The target was a DUF177 domain-containing protein from Desulfovibrionales, or possibly a single domain of it. Its binding site spanned helices, strands and loops, and mixed acidic side chains with aromatic and other hydrophobic ones.

Target sequence: MVEHWIGLTNLPAHGREFSFDDQDIWREFWKEFQYDMDIVTPFAAKLNIVPQQDGYLIQGHLGGTVKTVCHRCLEEAEVVIDHDFDAYEAHEDVDLLEDEPSHLRNVDTGWELDVAGLLWEEFLLALPEKILCADTCLGLCPQCGKNRNLESCACDNPGSQSPLARALQGLKIKTN

The starting design was a minibinder of 63 residues: QKYYRISIGYLRLKDKNGNEKKMPAAVRFDENGKPIFPSYVLRFLKKKGYPITKLRTRKRRYR

Predicted complex (target, then binder):
């Protein structure tokens, strides 16, 4: 898994801007978890990191375009990411559960931030729950599997249901 | 503005050597409190045969 740690030592009180345009963090993330995603427009992130008494405030923007699989018809779908976010990384986060990774570590040279891990979380928060090729996507026919966006099928008629479904219709009526 | 509850969760997975790794996922919850996983997460879990076993919600903190 790709990791990208940046040093947060000696940040000015008003913060410092960091830019991140390494595309390999996205390819490795998607490969690791097999997200079936590919870059259409290269990803860019800008982070303003402001030191606080008990942590760091991270004000950021993530932009890019990914292509992936439509939830309904399995054809290609594009998702434009244009995501503003604010995050807070505490030195000692009392809300952090035992199985959540910390994005901060303290090494000999001071605090460091796991930029890749943070950006992966923000990428996921920016994605829609259902990724569609178009808002009007009709999906696949549940009976014959045809892509209804490209062709018609007679399965829209209840009489064209599978033989098993037809047999079970009578059984449902008879059971009570 | 309407806000929908969404959280980052970490799914506990085991690799072929038995080592644990944690997969991040954006998770929504229905009115009964059951998690709704995105389609790309469900496809991954099905391919690997991993059970969906544990989910913890991290509240995103904003200032």
């Amino acid at each position: 898994m790709v990791e990208h740690w940046i040093g947060l030592t000696n940040l000015p009180a008003h913060g410092r801007e960091f830019s991140f345009d390494d595309q390999d963090i996205w390819r490795e993330f998607w490969k690791e978890f097999q997200y079936d995603m590919d870059i259409v427009t290269p990803f860019a992130a800008k982070l303003n990191i402001v030191p606080q008494q008990d942590g760091y405030l991270i004000q950021g923007h993530l932009g890019g375009t990914v292509k992936t699989v439509c939830h309904r018809c399995l054809e290609e779908a594009e998702v434009v990411i244009d995501h503003d976010f604010d995050a807070y990384e505490a030195h000692e986060d009392v809300d952090l559960l035992e199985d959540e990774p910390s994005h901060l570590r303290n090494v000999d040279t001071g605090w460091e931030l796991d930029v890749a891990g943070l950006l992966w979380e923000e990428f996921l928060l920016a994605l829609p729950e259902k990724i569609l090729c178009a808002d009007t996507c009709l999906g696949l026919c549940p009976q014959c599997g045809k892509n209804r966006n490209l062709e018609s099928c007679a399965c829209d008629n209840p009489g064209s249901q599978s033989p098993l479904a037809r047999a079970l219709q009578g059984l449902k009526i008879k059971t009570n | 503005q309407k806000y929908y509850r969404i959280s980052i969760g970490y799914l506990r997975l085991k690799d072929k050597n038995g080592n644990e790794k944690k997969m991040p996922a954006a998770v929504r919850f229905d009115e009964n409190g059951k998690p709704i996983f995105p389609s790309y997460v469900l496809r991954f879990l099905k391919k690997k045969g991993y059970p969906i076993t544990k989910l913890r919600t991290r509240k995103r903190r904003y200032r």

Every structure and binding outcome here was predicted by computer, and none was measured. At each step, a script made one replacement in the current lead, meaning the best design up to that point.

The first step was Lys21Ile, in the binder's second strand. The starting design had no reliable placement on the target, so the lysine had no contacts to assign. Computed binding went down, and the replacement was dropped. The isoleucine version could not be placed with confidence either, which left no structural explanation.

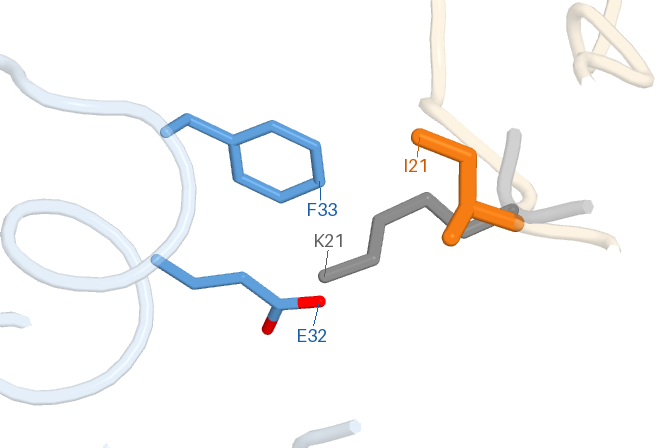
Lys21Ile near target Glu32 and Phe33, with the old side chain in gray, the new one in orange and target residues in blue. Dashes in these pictures mark polar contacts in a single prediction; the text follows the consensus of the predictions, so the two can differ.

Next came Lys48Thr, in the binder's helix, where the lysine likewise had no assignable partner. Predicted binding was far stronger, and this became the current lead. The binder now took up a definite position, with Thr48 just grazing target Gln34. So light a contact hardly explained the gain, though a shorter, uncharged side chain may have helped the helix settle against the target.

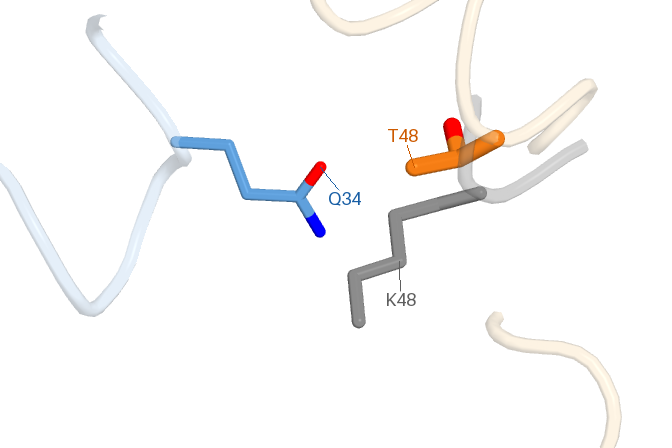
Lys48Thr beside target Gln34.

Lys22Gly removed a second-strand side chain that only brushed target Phe33. The variant scored below the current lead and was set aside. Glycine still brushed Phe33, and binder Arg28 gained a hydrogen bond to the backbone of target Leu127. The cost may have lain within the binder, since glycine is flexible and tends to destabilize strands.

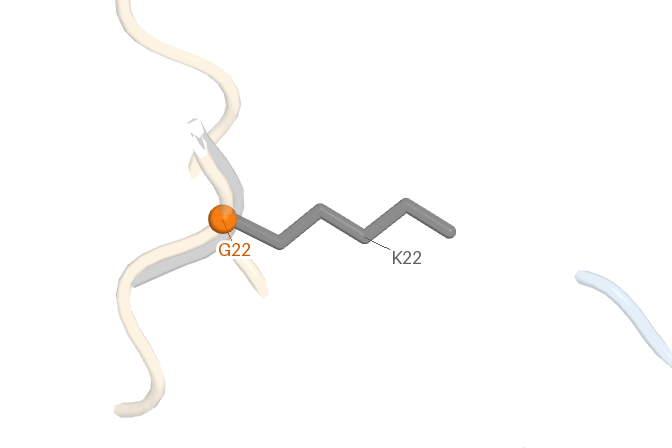
Lys22Gly, with no target residue near enough to show.

Arg61Lys exchanged one positive residue for another in a binder loop. The arginine packed against target Tyr88, shared a backbone hydrogen bond with it, and formed salt bridges to Glu92 and Asp93. The exchange was computed to be unfavorable, so arginine stayed. Lysine kept the Tyr88 and Glu92 contacts but lost Asp93, and some contacts shifted elsewhere. Arginine's broad, forked tip was probably better at spanning neighboring acids.

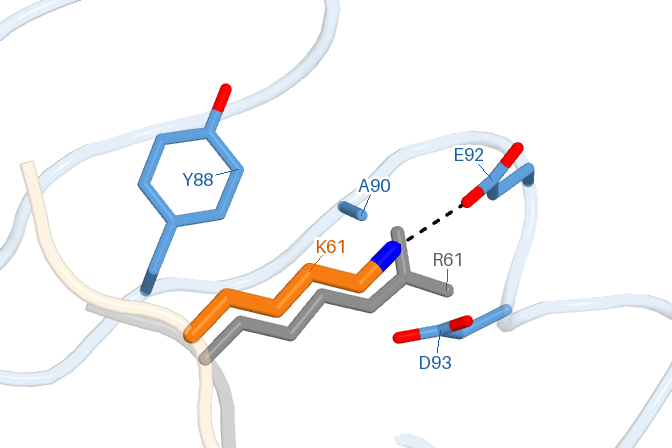
Arg61Lys with target Tyr88, Ala90, Glu92 and Asp93.

In the second strand, Ala25Tyr replaced a small residue in faint contact with target Leu124. Computed binding went down sharply, and alanine was retained. The tyrosine only skimmed target Tyr35 and Leu124, while the whole binder shifted. Its Lys21 and Lys22 found new contacts, but its Phe44 left target Phe33 and its Arg58 left target Glu89 and Glu121. Most likely the original arrangement had no room for the ring.

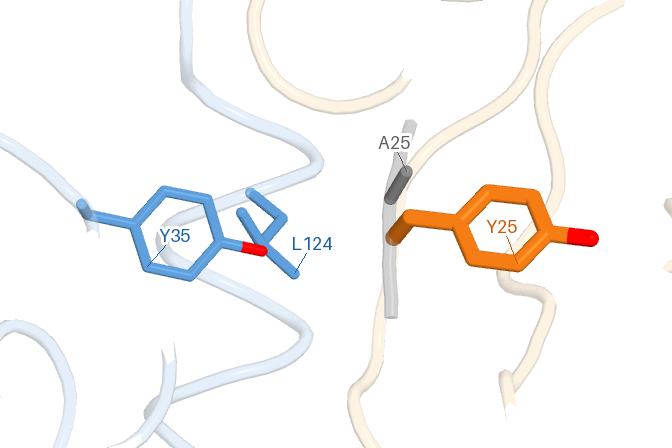
Ala25Tyr with target Tyr35 and Leu124.

Leu42Gln altered a helix residue that had no lasting contact with the target. Predicted binding was essentially unchanged, and the current lead stood. Glutamine found no steady partner either, which may explain the tolerance. Contacts appeared elsewhere, including binder Ile8 against target Leu124, without any clear benefit.

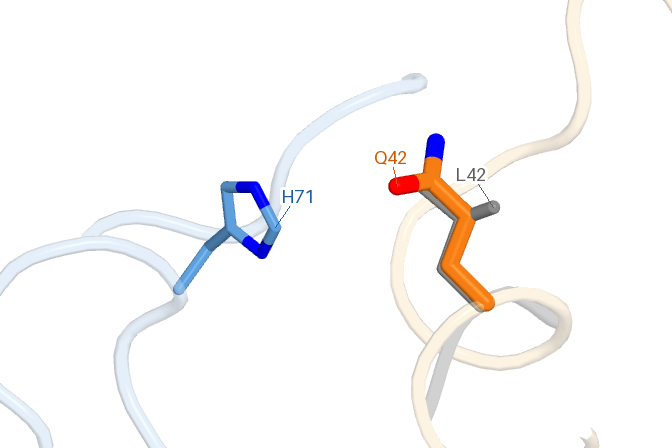
Leu42Gln near target His71.

Pro24Gln returned to the second strand. The proline rested against target Phe29, Phe33 and Leu124, and its backbone made a hydrogen bond to Tyr35. Computed binding went up, and the replacement joined Lys48Thr in the current lead. Glutamine preserved the Phe33 and Tyr35 contacts and added a hydrogen bond to target Trp120. Its neighbors Lys22 and Met23 now packed against target Phe33 and Gln34, although the binder gave up some packing on Leu124 and Leu127. A tryptophan ring carries an NH that can bond to an amide oxygen, so a polar side chain plausibly suited this otherwise greasy patch.

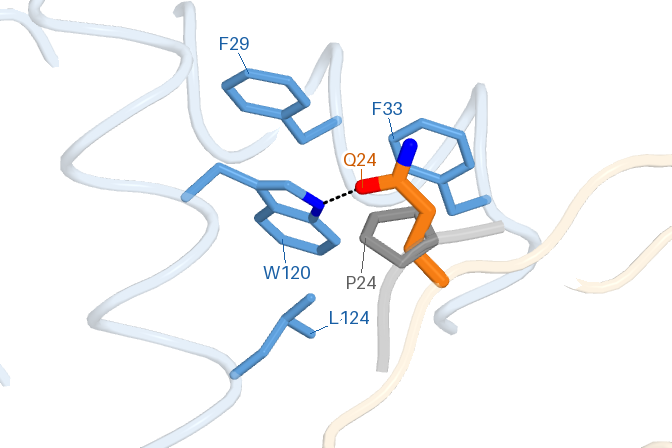
Pro24Gln among target Phe29, Phe33, Trp120 and Leu124.

Phe37Tyr added a hydroxyl to a loop residue with no consistent target partner. The variant scored about level with the current lead and was not adopted. Tyrosine did not engage the target either. Binder Ile36 and Tyr40 lost some packing, which suggested that those particular contacts mattered little.

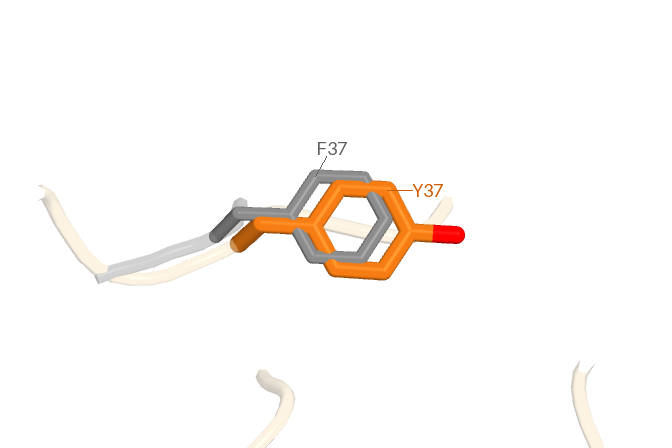
Phe37Tyr, with no target residue within drawing range.

In the fourth strand, Arg56Tyr replaced an arginine that lay against target Asp99 and formed a salt bridge with it. Computed binding held roughly steady, and the current lead kept its arginine. Tyrosine maintained the packing without the charge pairing. That salt bridge apparently added little, as is common where water competes for charged groups.

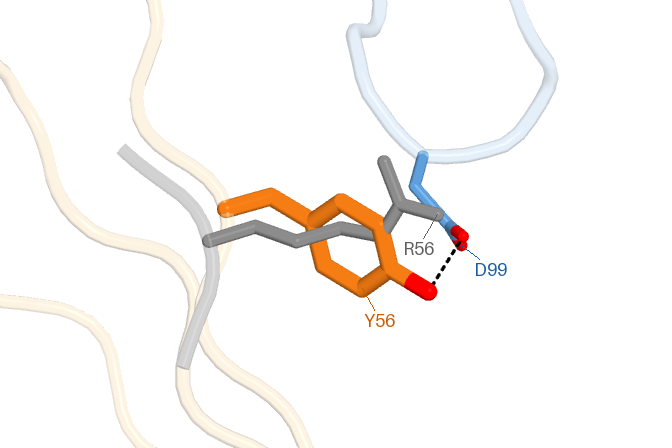
Arg56Tyr beside target Asp99.

Phe44Pro changed a helix residue whose ring leaned on target Gln34. Predicted binding was weaker, and the replacement was discarded. Proline made no stable target contact. Binder Tyr40 lost its packing and hydrogen bond with target Gln34, touching Leu127 and Ile131 instead, and binder Lys22 came off target Phe33. Losing the ring probably hurt, and proline's tendency to distort helices may have contributed.

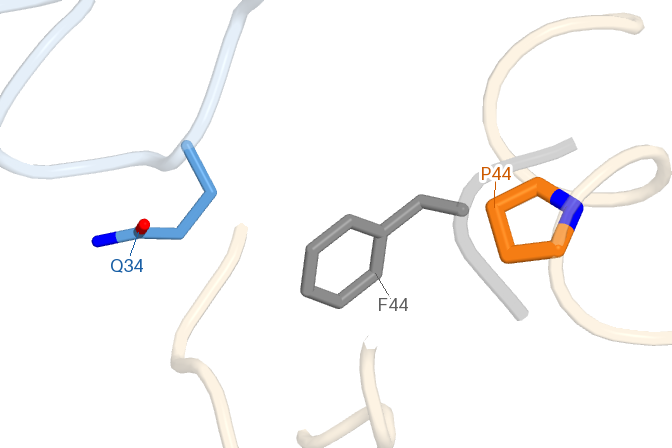
Phe44Pro next to target Gln34.

Ile8Lys, in the first strand, replaced a side chain nestled against target Glu121 and Leu125. The variant scored far below the current lead and went no further. The binder could no longer be positioned reliably. Although lysine might in principle have paired with Glu121, this spot seemed to need hydrophobic packing against Leu125, and burying a charge is costly.

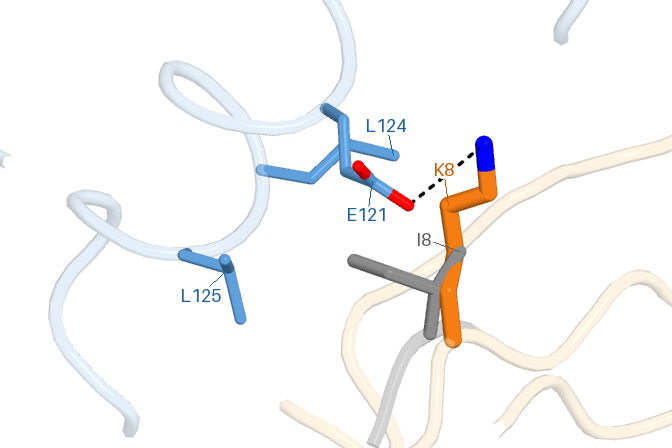
Ile8Lys with target Glu121, Leu124 and Leu125.

Thr48Lys restored the starting residue at a helix position that by now had no regular contact with the target. Computed binding went down, so threonine stayed. Lysine made no steady contact itself, and binder Ile36 and Tyr40 lost the same packing they had lost harmlessly with Phe37Tyr. Threonine was thus preferred again, for reasons the contacts did not reveal.

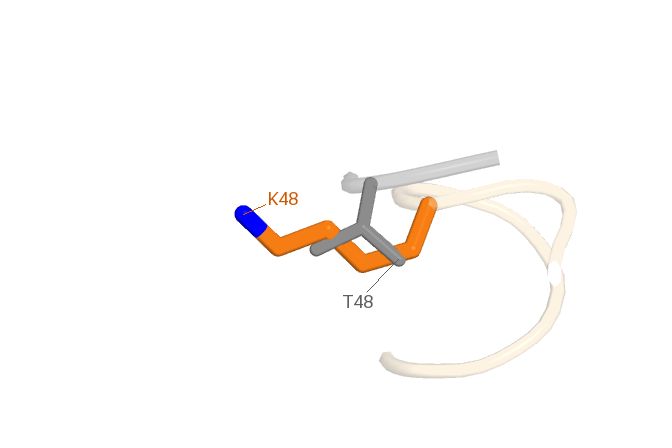
Thr48Lys, with no target residue close enough to appear.

Gln24Phe replaced the glutamine that touched target Phe33, bonded to Trp120 and held Tyr35 through its backbone. This was computed to be strongly unfavorable, and glutamine remained. Phenylalanine packed against target Met1, Phe33 and Trp120 and kept the backbone bond, but the hydrogen bond to Trp120 disappeared. Farther away, binder Arg61 lost touch with target Ala90. Glutamine had now scored above both proline and phenylalanine, suggesting that its polar bond was worth more than nonpolar packing here.

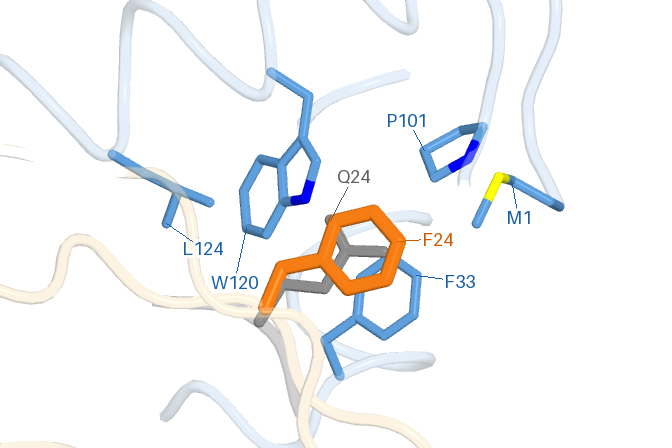
Gln24Phe among target Met1, Phe33, Pro101, Trp120 and Leu124.

One position earlier, Met23Glu replaced a methionine lying against target Gln34. Predicted binding was much weaker, and the current lead was left as it was. The variant had no dependable placement from which to read contacts. A negative charge may have been poorly tolerated near this acidic target, or methionine's flexible, nonpolar surface may have been needed for packing.

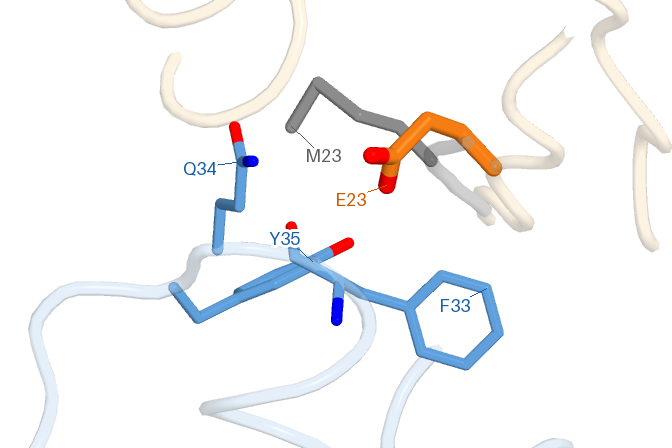
Met23Glu with target Phe33, Gln34 and Tyr35.

Arg43Leu changed a helix residue that touched target Val69, His71 and Leu74 and made a hydrogen bond to the His71 backbone. The variant scored above the current lead and took its place. Leucine kept only the Leu74 contact. Elsewhere, binder Tyr10 gained packing and Arg58 a salt bridge, both with target Glu100, while binder Tyr40 traded packing on target Gln34 and Asp36 for Met37. A compact hydrophobic residue may have matched Leu74 without the cost of stripping water from arginine, though the distant adjustments could also have helped.

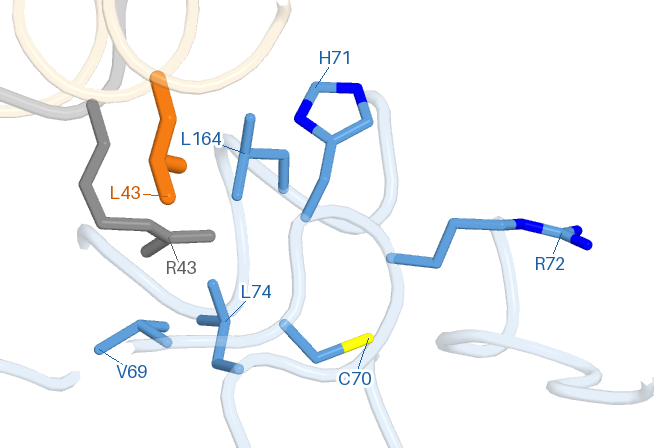
Arg43Leu with target Val69, Cys70, His71, Arg72, Leu74 and Leu164.

Beside it, Phe44Leu replaced the ring resting on target Gln34 with a smaller hydrophobic group. Computed binding went down steeply, and phenylalanine was kept. Leucine still touched Gln34, but binder Met23 moved from that residue to target Tyr35, and binder Arg58 lost its salt bridge to target Glu100. Since leucine suits helices well, this result and the proline result together pointed to a need for the ring's size or flat shape.

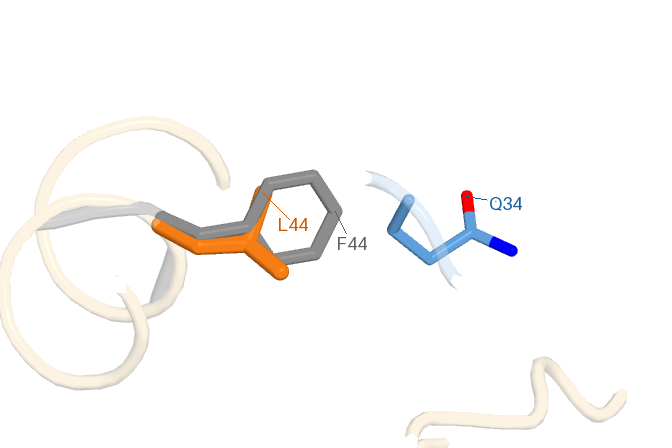
Phe44Leu next to target Gln34.

Asn17Met altered a loop residue with no persistent target contact. Predicted binding stayed about the same, and the replacement was not carried forward. Methionine also lacked a steady partner. Binder Arg58 again lost its salt bridge to target Glu100, so that loss alone was unlikely to explain the drop with Phe44Leu.

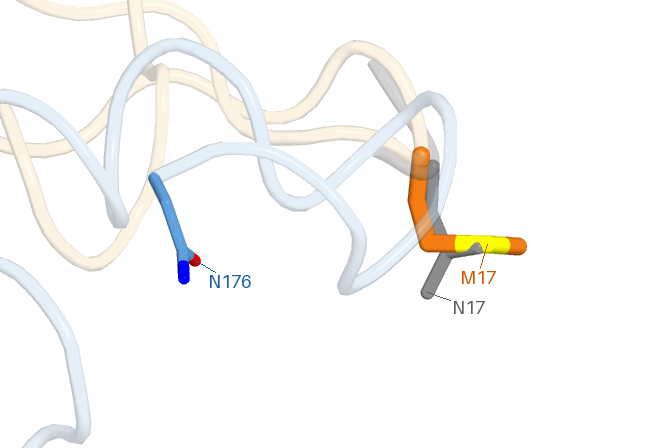
Asn17Met near target Asn176.

The best design overall was Pro24Gln + Arg43Leu + Lys48Thr. Its predicted binding was far stronger than that of the starting design, and its interface was modelled with confidence.

Final sequence: QKYYRISIGYLRLKDKNGNEKKMQAAVRFDENGKPIFPSYVLLFLKKTGYPITKLRTRKRRYR

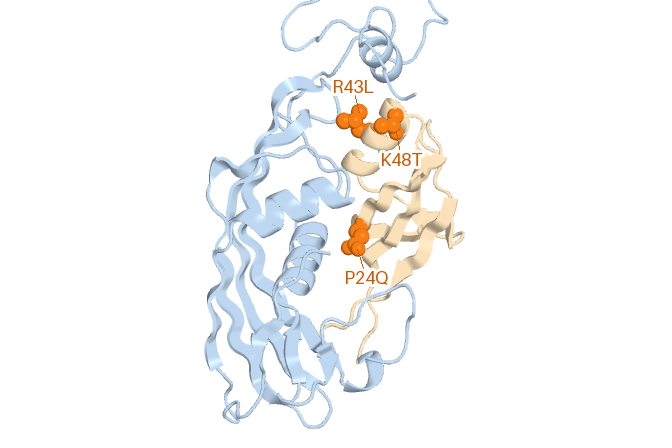
The final complex, with the target in pale blue, the binder in pale orange and the side chains of Pro24Gln + Arg43Leu + Lys48Thr as orange spheres.

Taken together, the predictions favored a close fit around target Phe33, Gln34 and Tyr35. On the binder, that meant methionine at 23, a glutamine at 24 able to bond to target Trp120, a small residue at 25 and an aromatic ring at 44. They also favored hydrophobic partners for the target's leucines, with binder Ile8 against Leu125 and Leu43 against Leu74, and threonine over lysine at 48. Binder Ser39 and Tyr40 added hydrogen bonds to the target backbone, though neither was varied.

Positive binder residues met the target's acids, but they did not appear equally important. Arginine was preferred at 61, where it reached both Glu92 and Asp93, while the charge at 56 seemed dispensable. The changes to avoid, by these predictions, were lysine at 8, glutamate at 23, isoleucine at 21, glycine at 22, bulky rings at 24 or 25, and loss of the ring at 44.